The target is flagellar protein FlhE from Alcaligenes.

Target sequence: MKIRFSIASITFIIIQFFSLTSPAYAAASFWTGLQTIKLTSLGMHQFSYNPIQLGHTIPAGAKIHRIEAHMEGDQIDRIASQTYVCWNGTTQCVQMYGKHLTTRFFNDFDASKPIYVVVRVDNFGGLYPPAFSPTSVTVYYTY

Starting minibinder sequence: MEITVTVRADSPDEALRILRELFDDFRRENGPDVELFASGEPGPDDRLDEDGPVEVKAVFSRRDQ

Backbone model:
């Protein structure tokens, strides 16, 4: 037999070539913001988590892969409220039930845009305002 | 006033736990009107959902204007 290359050998070379070019398209990272939200009255409160403070650390074209939000502290447990996590304004929102949210609702949205935590306080449950909650938003993205 | 910190950790979850502890310290020293902002770079070939090493740059600041 005069053939030195098998079909399997050619396939192996092609696979190795593609492996050398793939890592750049699989890049992923995250940004996170944490602030103590302050609820001073009944009604709507809005808190901005804007990644622009990180400057050029969020790559152009970064797309959301997942968002997580966490509210902490015992005071938030005593108030009656409704909480929303919104992308780039307050018109595209997901409701957060309880103190933790994980959502893919904003997937493929621009990851460099601000996230808003919107809280409507219905009742302070006997707390004298203000009520405080350390609240974080983490945006996982690909680019 | 801003303070910049770099955190190196064995995973994104560990980095976030460290940042939370640092935030609590910063808040105790500077009052409740503080915020943290951070961003990470994954290692080569790592995904965020994997336990890969990460370096996170964090900025701590006061919001009291």
């Amino acid at each position: 037999m005069k053939i030195r290359f098998s079909i399997a050998s050619i396939t192996f070379i092609i696979i190795q070539f593609f492996s050398l070019t793939s890592p750049a398209y699989a890049a992923a990272s995250f940004w996170t913001g944490l602030q103590t939200i302050k609820l001073t009255s009944l009604g709507m409160h809005q808190f901005s988590y804007n990644p622009i403070q990180l400057g050029h650390t969020i790559p152009a074209g970064a797309k959301i892969h997942r968002i997580e939000a966490h509210m902490e502290g015992d005071q938030i447990d005593r108030i009656a409220s409704q909480t929303y996590v919104c992308w780039n304004g307050t018109t595209q929102c997901v409701q957060m039930y309880g103190k933790h949210l994980t959502t893919r609702f904003f997937n493929d949205f621009d990851a460099s845009k601000p996230i808003y935590v919107v809280v409507r306080v219905d009742n302070f449950g006997g707390l004298y305002p203000p009520a405080f909650s350390p609240t974080s938003v983490t945006v996982y993205y690909t680019y | 006033m801003e303070i910049t910190v770099t955190v190196r950790a064995d995973s994104p979850d560990e980095a976030l736990r460290i940042l939370r502890e640092l935030f609590d310290d910063f808040r105790r020293e500077n009052g409740p009107d503080v915020e943290l902002f951070a961003s990470g770079e994954p290692g080569p070939d790592d995904r965020l959902d994997e336990d890969g090493p990460v370096e996170v740059k964090a900025v701590f600041s006061r919001r009291d204007q």

All structures and binding effects described here are computed predictions, not measurements.

## Round 1

With F23Y+E35K+V56R in place, the target is predicted to be engaged less well than by the starting design, which is kept. The variant cannot be placed reliably. Originally, binder F23 rests against target L34 and Q35, binder E35 hydrogen-bonds to target Q53, and binder V56 meets target F30. Arginine may suit that last, nonpolar contact poorly, but no substitution is isolated.

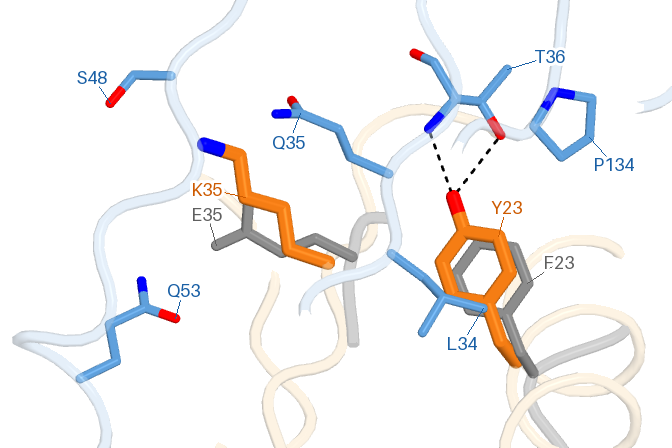
F23Y and E35K near target L34, Q35 and Q53, with old side chains gray, new ones orange and target residues blue. Each close-up shows one of several predicted models, with close polar atoms joined by dashes; the discussion ignores those that don't recur across predictions.

## Round 2

The predicted effect of F37S+S39W+L48Q on binding is roughly neutral, so the starting design stays. Serine gives up most of binder F37's broad contact with the target, including W31, Y49 and P51, while binder W39 lies against target W31 and hydrogen-bonds to target H56. Binder residue 48 moves from target A28–F30 to Y25 and A27. Gains and losses may cancel.

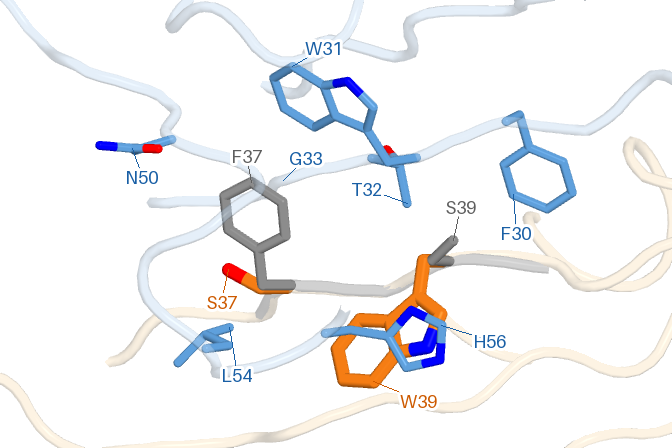
F37S and S39W near target W31, L54 and H56.

## Round 3

According to the prediction, the F37L variant binds far better than the best design so far, and it takes over. Leucine trades the ring's wide footprint for contact with target Q53 and L54, and binder P42 gains contact with target Y143. A smaller hydrophobic side chain may let the binder's second strand settle better, although the contacts alone do not explain so large a gain.

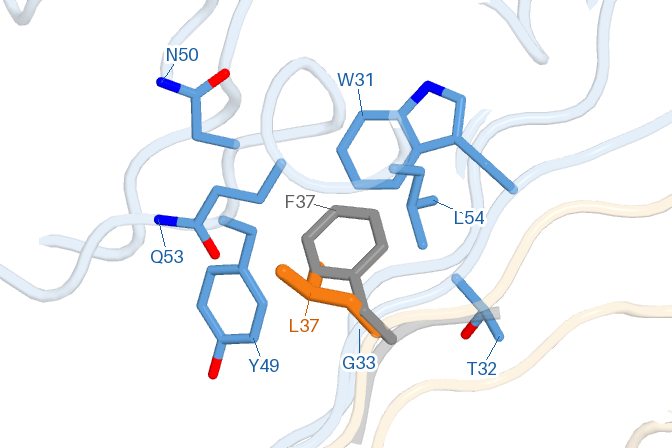
F37L among target W31, N50, Q53 and L54.

## Round 4

For P12A+G40S+E41K, the computed change in binding is a large decrease, and the set is dropped. Binder residue 12 loses its contact with target F30, as does binder V56. Binder S40 adds a hydrogen bond to target S29 and touches F30, but the backbone pairing with F30 disappears. Binder K41 has no stable partner. Disturbed packing around target F30 is a plausible cause.

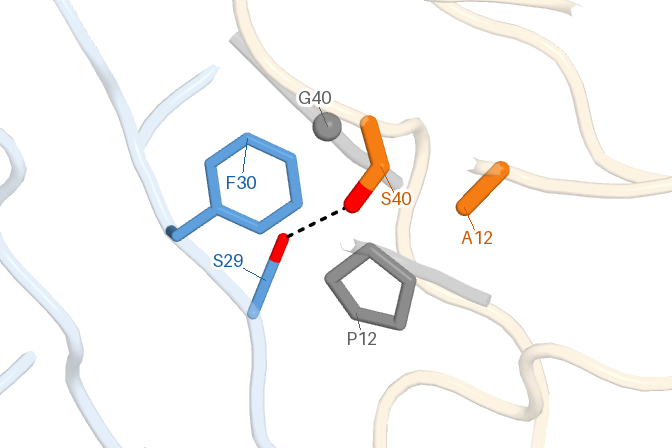
G40S and P12A beside target S29 and F30.

## Round 5

Compared with the best design so far, A38M+D46I+R63L produces much looser predicted binding and is discarded. No dependable binding mode emerges. Binder A38 had paired its backbone with target T32, and methionine may crowd that junction. Leucine also lacks the side-chain donors with which binder R63 could bond to target Q35 and T36, so the cause remains open.

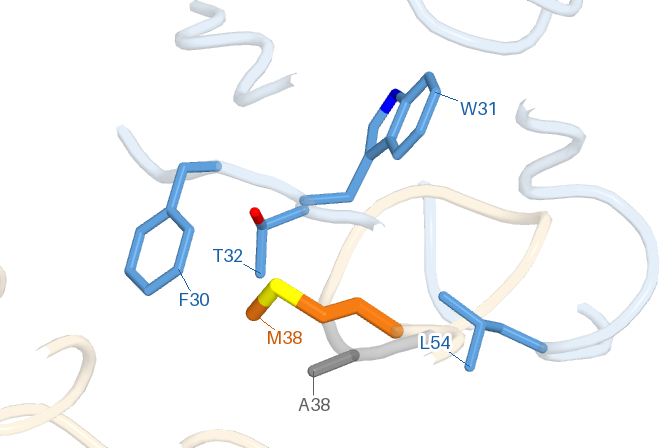
A38M near target W31 and T32, with the variant overlaid on the earlier design's pose.

## Round 6

With R27F+L36Y+A38N in place, the modelled target is engaged far less well than by the best design so far, which stands. The binder shifts, and its residues 36, 38 and 40 lose their backbone hydrogen bonds to target L34, T32 and F30. Binder F27 exchanges arginine's hydrogen bond to target T36 for packing against T36, F132 and P134. This apparently cannot replace the strand pairing.

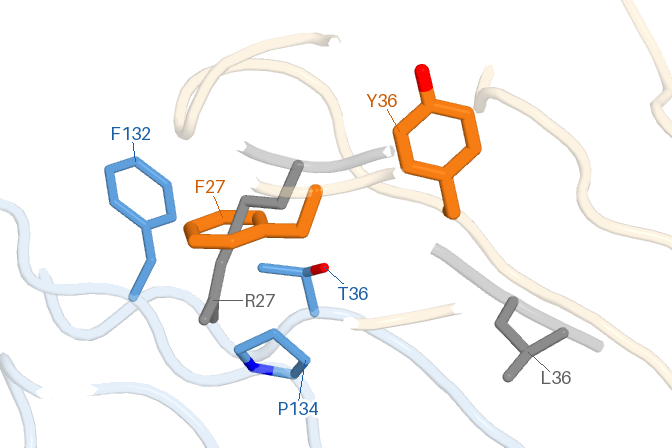
L36Y and R27F with target T36, F132 and P134, the old binder overlaid on the new pose.

## Round 7

The predicted effect of F23Y+R63L on binding is positive, and both are carried forward. Binder Y23 keeps the ring contact with target L34 and Q35, while its hydroxyl allows hydrogen bonds to the side chain and backbone of target T36. Binder L63 rests against target Q35 in place of arginine's hydrogen bonds. Both substitutions appeared in weaker variants earlier, suggesting that their companions caused those losses.

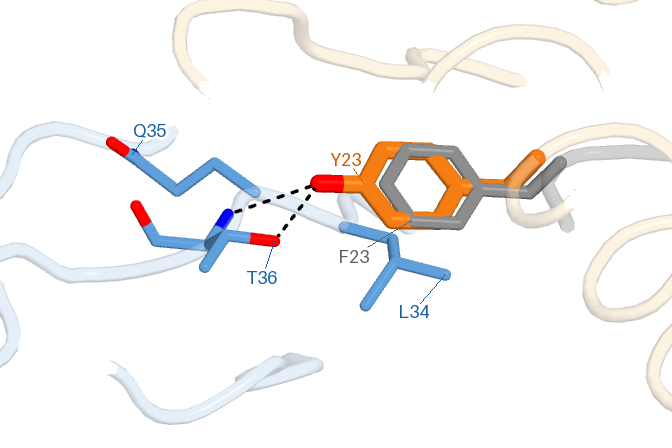
F23Y beside target L34, Q35 and T36.

## Round 8

The P12L+L19V+L37F+S61L variant is predicted to bind far worse than the best design so far and is not kept. Its position on the target is unresolved. Restoring phenylalanine at binder position 37 reverses the gain of round 3, but the binder's P12 contact with target F30 is altered too, as are its slight contacts through L19 and S61.

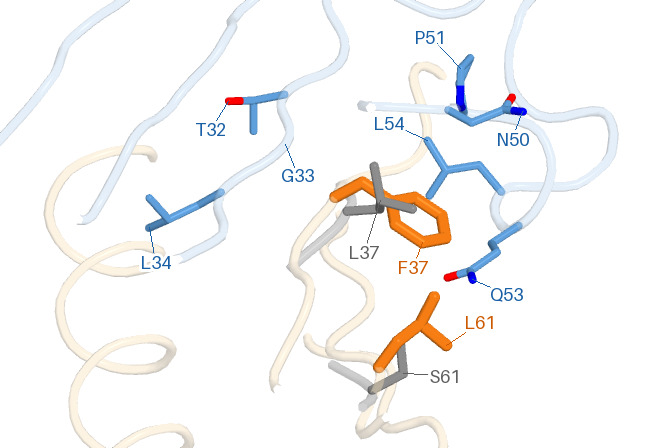
L37F and S61L near target N50, Q53 and L54, with the variant overlaid on the earlier design's pose.

## Round 9

For E35Q+S39Q+D45E+K57E, the computed change in binding is an increase, and the set is adopted. The longer binder Q39 hydrogen-bonds to target H56, Y141 and the T57 backbone, and binder E45 reaches target A26 and T142. Binder Q35 loses the bond to target Q53, while binder E57 only grazes the target. A new backbone bond from binder G43 to target A28 extends the pairing, which may contribute.

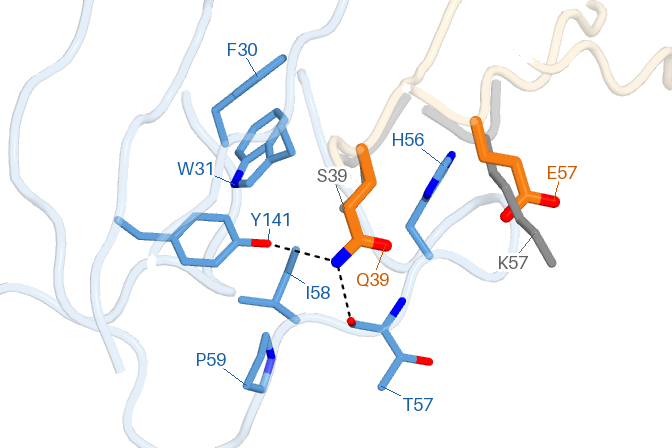
S39Q and K57E near target H56, T57 and Y141.

## Round 10

Relative to the best design so far, E41K produces about equivalent predicted binding and is not retained. The backbone hydrogen bond from binder residue 41 to target S29 fades to a slight touch. Charge here seems unimportant, making this substitution a less likely cause of the loss in round 4.

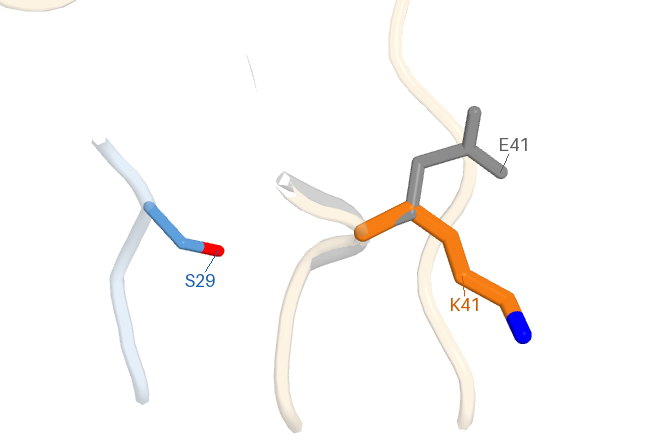
E41K beside target S29.

## Round 11

With E2K+L36I+Q65Y in place, the target is predicted to be engaged worse than by the best design so far, which remains. Binder I36 preserves the backbone bond to target L34 but loses leucine's packing against it, perhaps because isoleucine branches closer to the backbone. Binder positions 2 and 65 make little or no contact in either form, pointing tentatively to position 36.

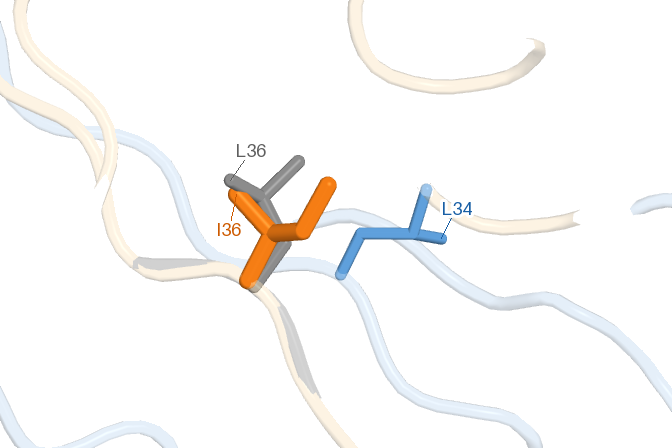
L36I beside target L34.

## Round 12

The modelled effect of E2R on binding is about neutral, and it is set aside. Binder E2 only brushes target L54, whereas arginine hydrogen-bonds to the backbone of target Q53. Such a bond from a flexible terminus may add little over bonding to water.

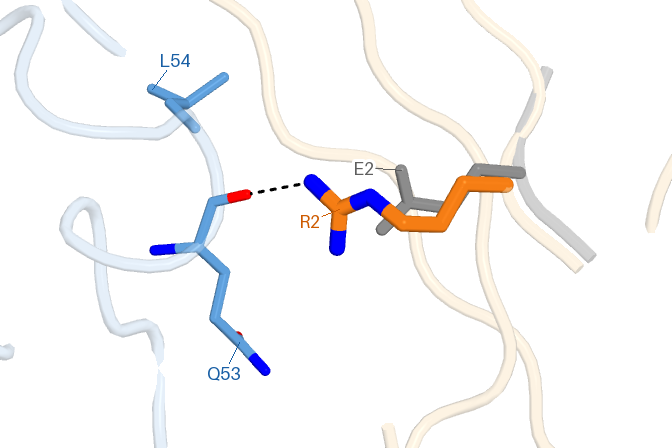
E2R near target Q53 and L54.

## Round 13

According to the prediction, E2R+G40S+R47I binds better than the best design so far, and all are carried forward. Binder I47 covers target A28, S29 and F30, where arginine had no lasting contact. Binder S40 adds hydrogen bonds to target S29 and the F30 backbone and, unlike in round 4, preserves the strand pairing. Binder E50 also replaces D49 in a salt bridge with target R66. Since E2R alone was neutral, the gain probably involves G40S, R47I or both.

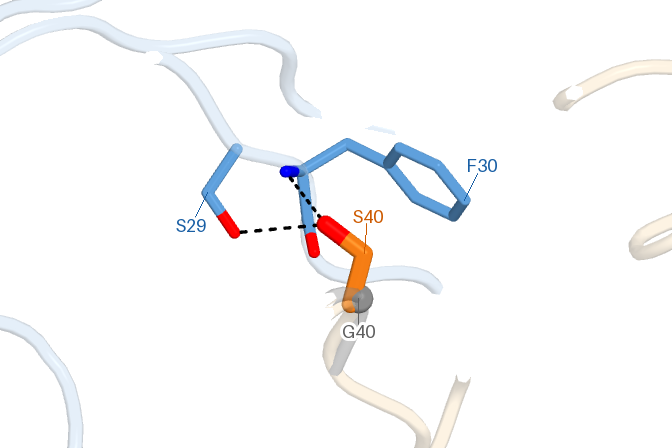
G40S beside target S29 and F30.

## Round 14

For Y23K+Q35H+L36M, the computed change in binding is a large decrease, and the set is rejected. The prediction settles on no trustworthy arrangement. Binder Q35 was peripheral, but binder Y23 and L36 both lay against target L34, and Y23 also bonded to target T36. Flexible lysine and methionine may reproduce that fit poorly.

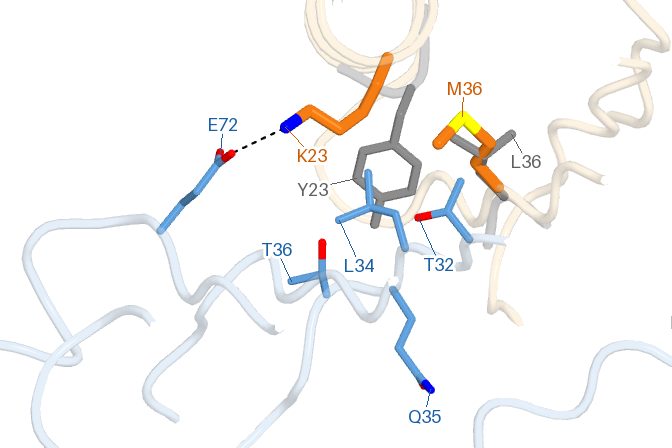
Y23K and L36M near target L34, Q35 and T36.

## Round 15

Against the best design so far, A38W+E50R produces much looser predicted binding and is dropped. The variant cannot be docked with confidence. Tryptophan may obstruct the pairing of binder residue 38 with target T32. Binder E50 had bonded to target R66 and Y140, and arginine would bring a like charge to R66, although target E68 is also close. Either substitution could be responsible.

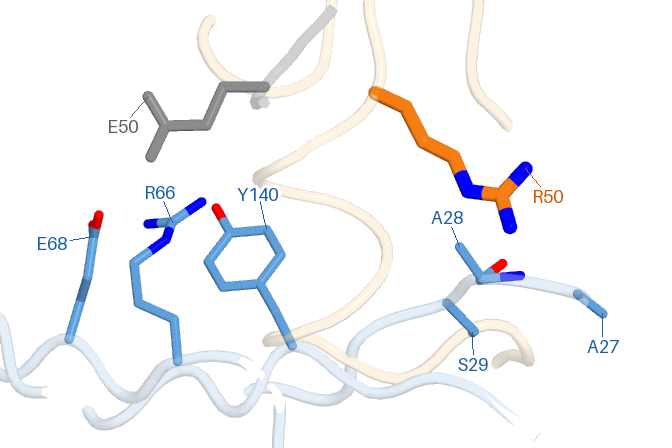
E50R near target R66, E68 and Y140, with the variant overlaid on the earlier design's pose.

## Round 16

With D64Y in place, the target is predicted to be engaged about as well as by the best design so far, which is unchanged. Binder D64 only skims target Q53, and tyrosine finds no steady partner, so this position appears to contribute little.

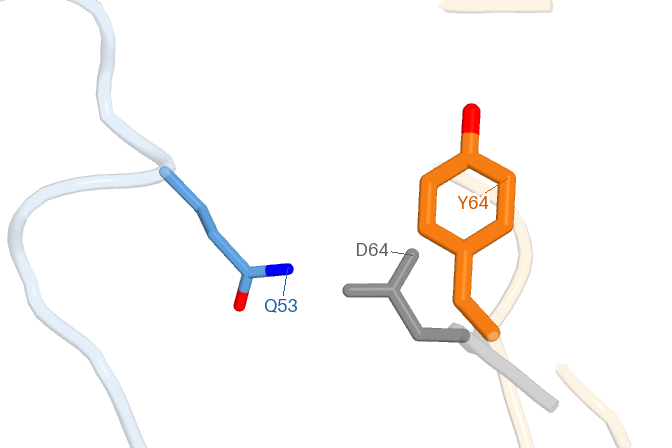
D64Y near target Q53.

## Round 17

The predicted effect of Y23D on binding is strongly negative, so tyrosine stays. Binder D23 still touches target L34 but loses the contact with target Q35 and the hydrogen bonds to target T36. Binder L36 also stops packing against target L34. Aspartate is probably too short to reach T36 and too polar for this patch.

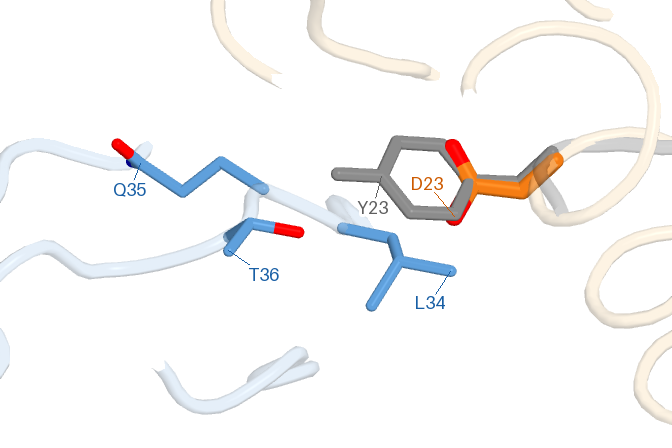
Y23D beside target L34, Q35 and T36.

## What the predictions favor

The best design overall comes from round 13 and is predicted to bind far better than the start, with a confidently modelled interface.

Final sequence: MRITVTVRADSPDEALRILRELYDDFRRENGPDVQLLAQSEPGPEDILDEDGPVEVEAVFSRLDQ

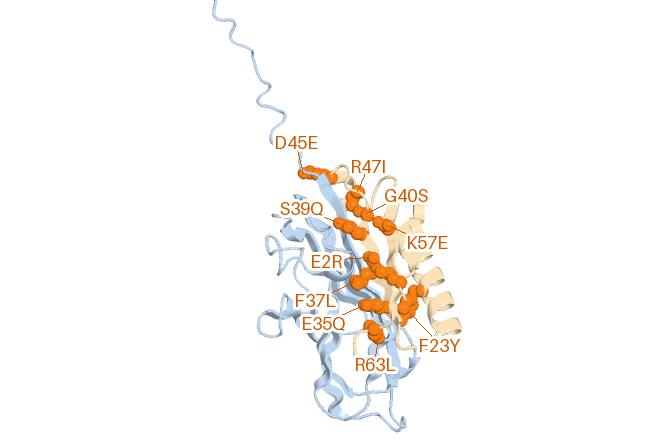
The final complex, with the target pale blue, the binder pale orange and side chains that differ from the start as orange spheres.

The predictions favor a binder strand whose residues 36, 38 and 40 pair with the backbone of target L34, T32 and F30, extended by binder G43 against target A28. Along this strand, they favor leucine at 36 against target L34, a small alanine at 38, and leucine over phenylalanine at 37 against target Q53 and L54. Polar Q39 and S40 add hydrogen bonds, though neither was tested alone.

Around the strand, binder position 23 suits tyrosine, whose ring covers target L34 and Q35 while its hydroxyl reaches T36. Nonpolar binder P12, I47 and V56 surround target F30, and acidic binder E50 complements target R66.

The predictions argue against aspartate at binder position 23. Less certainly, because the substitutions came in groups, they also disfavor lysine there, larger side chains at 38, replacing P12 or L36, and arginine at 50 or 56. Single substitutions at the binder's peripheral positions 2, 41 and 64 bring no predicted gain.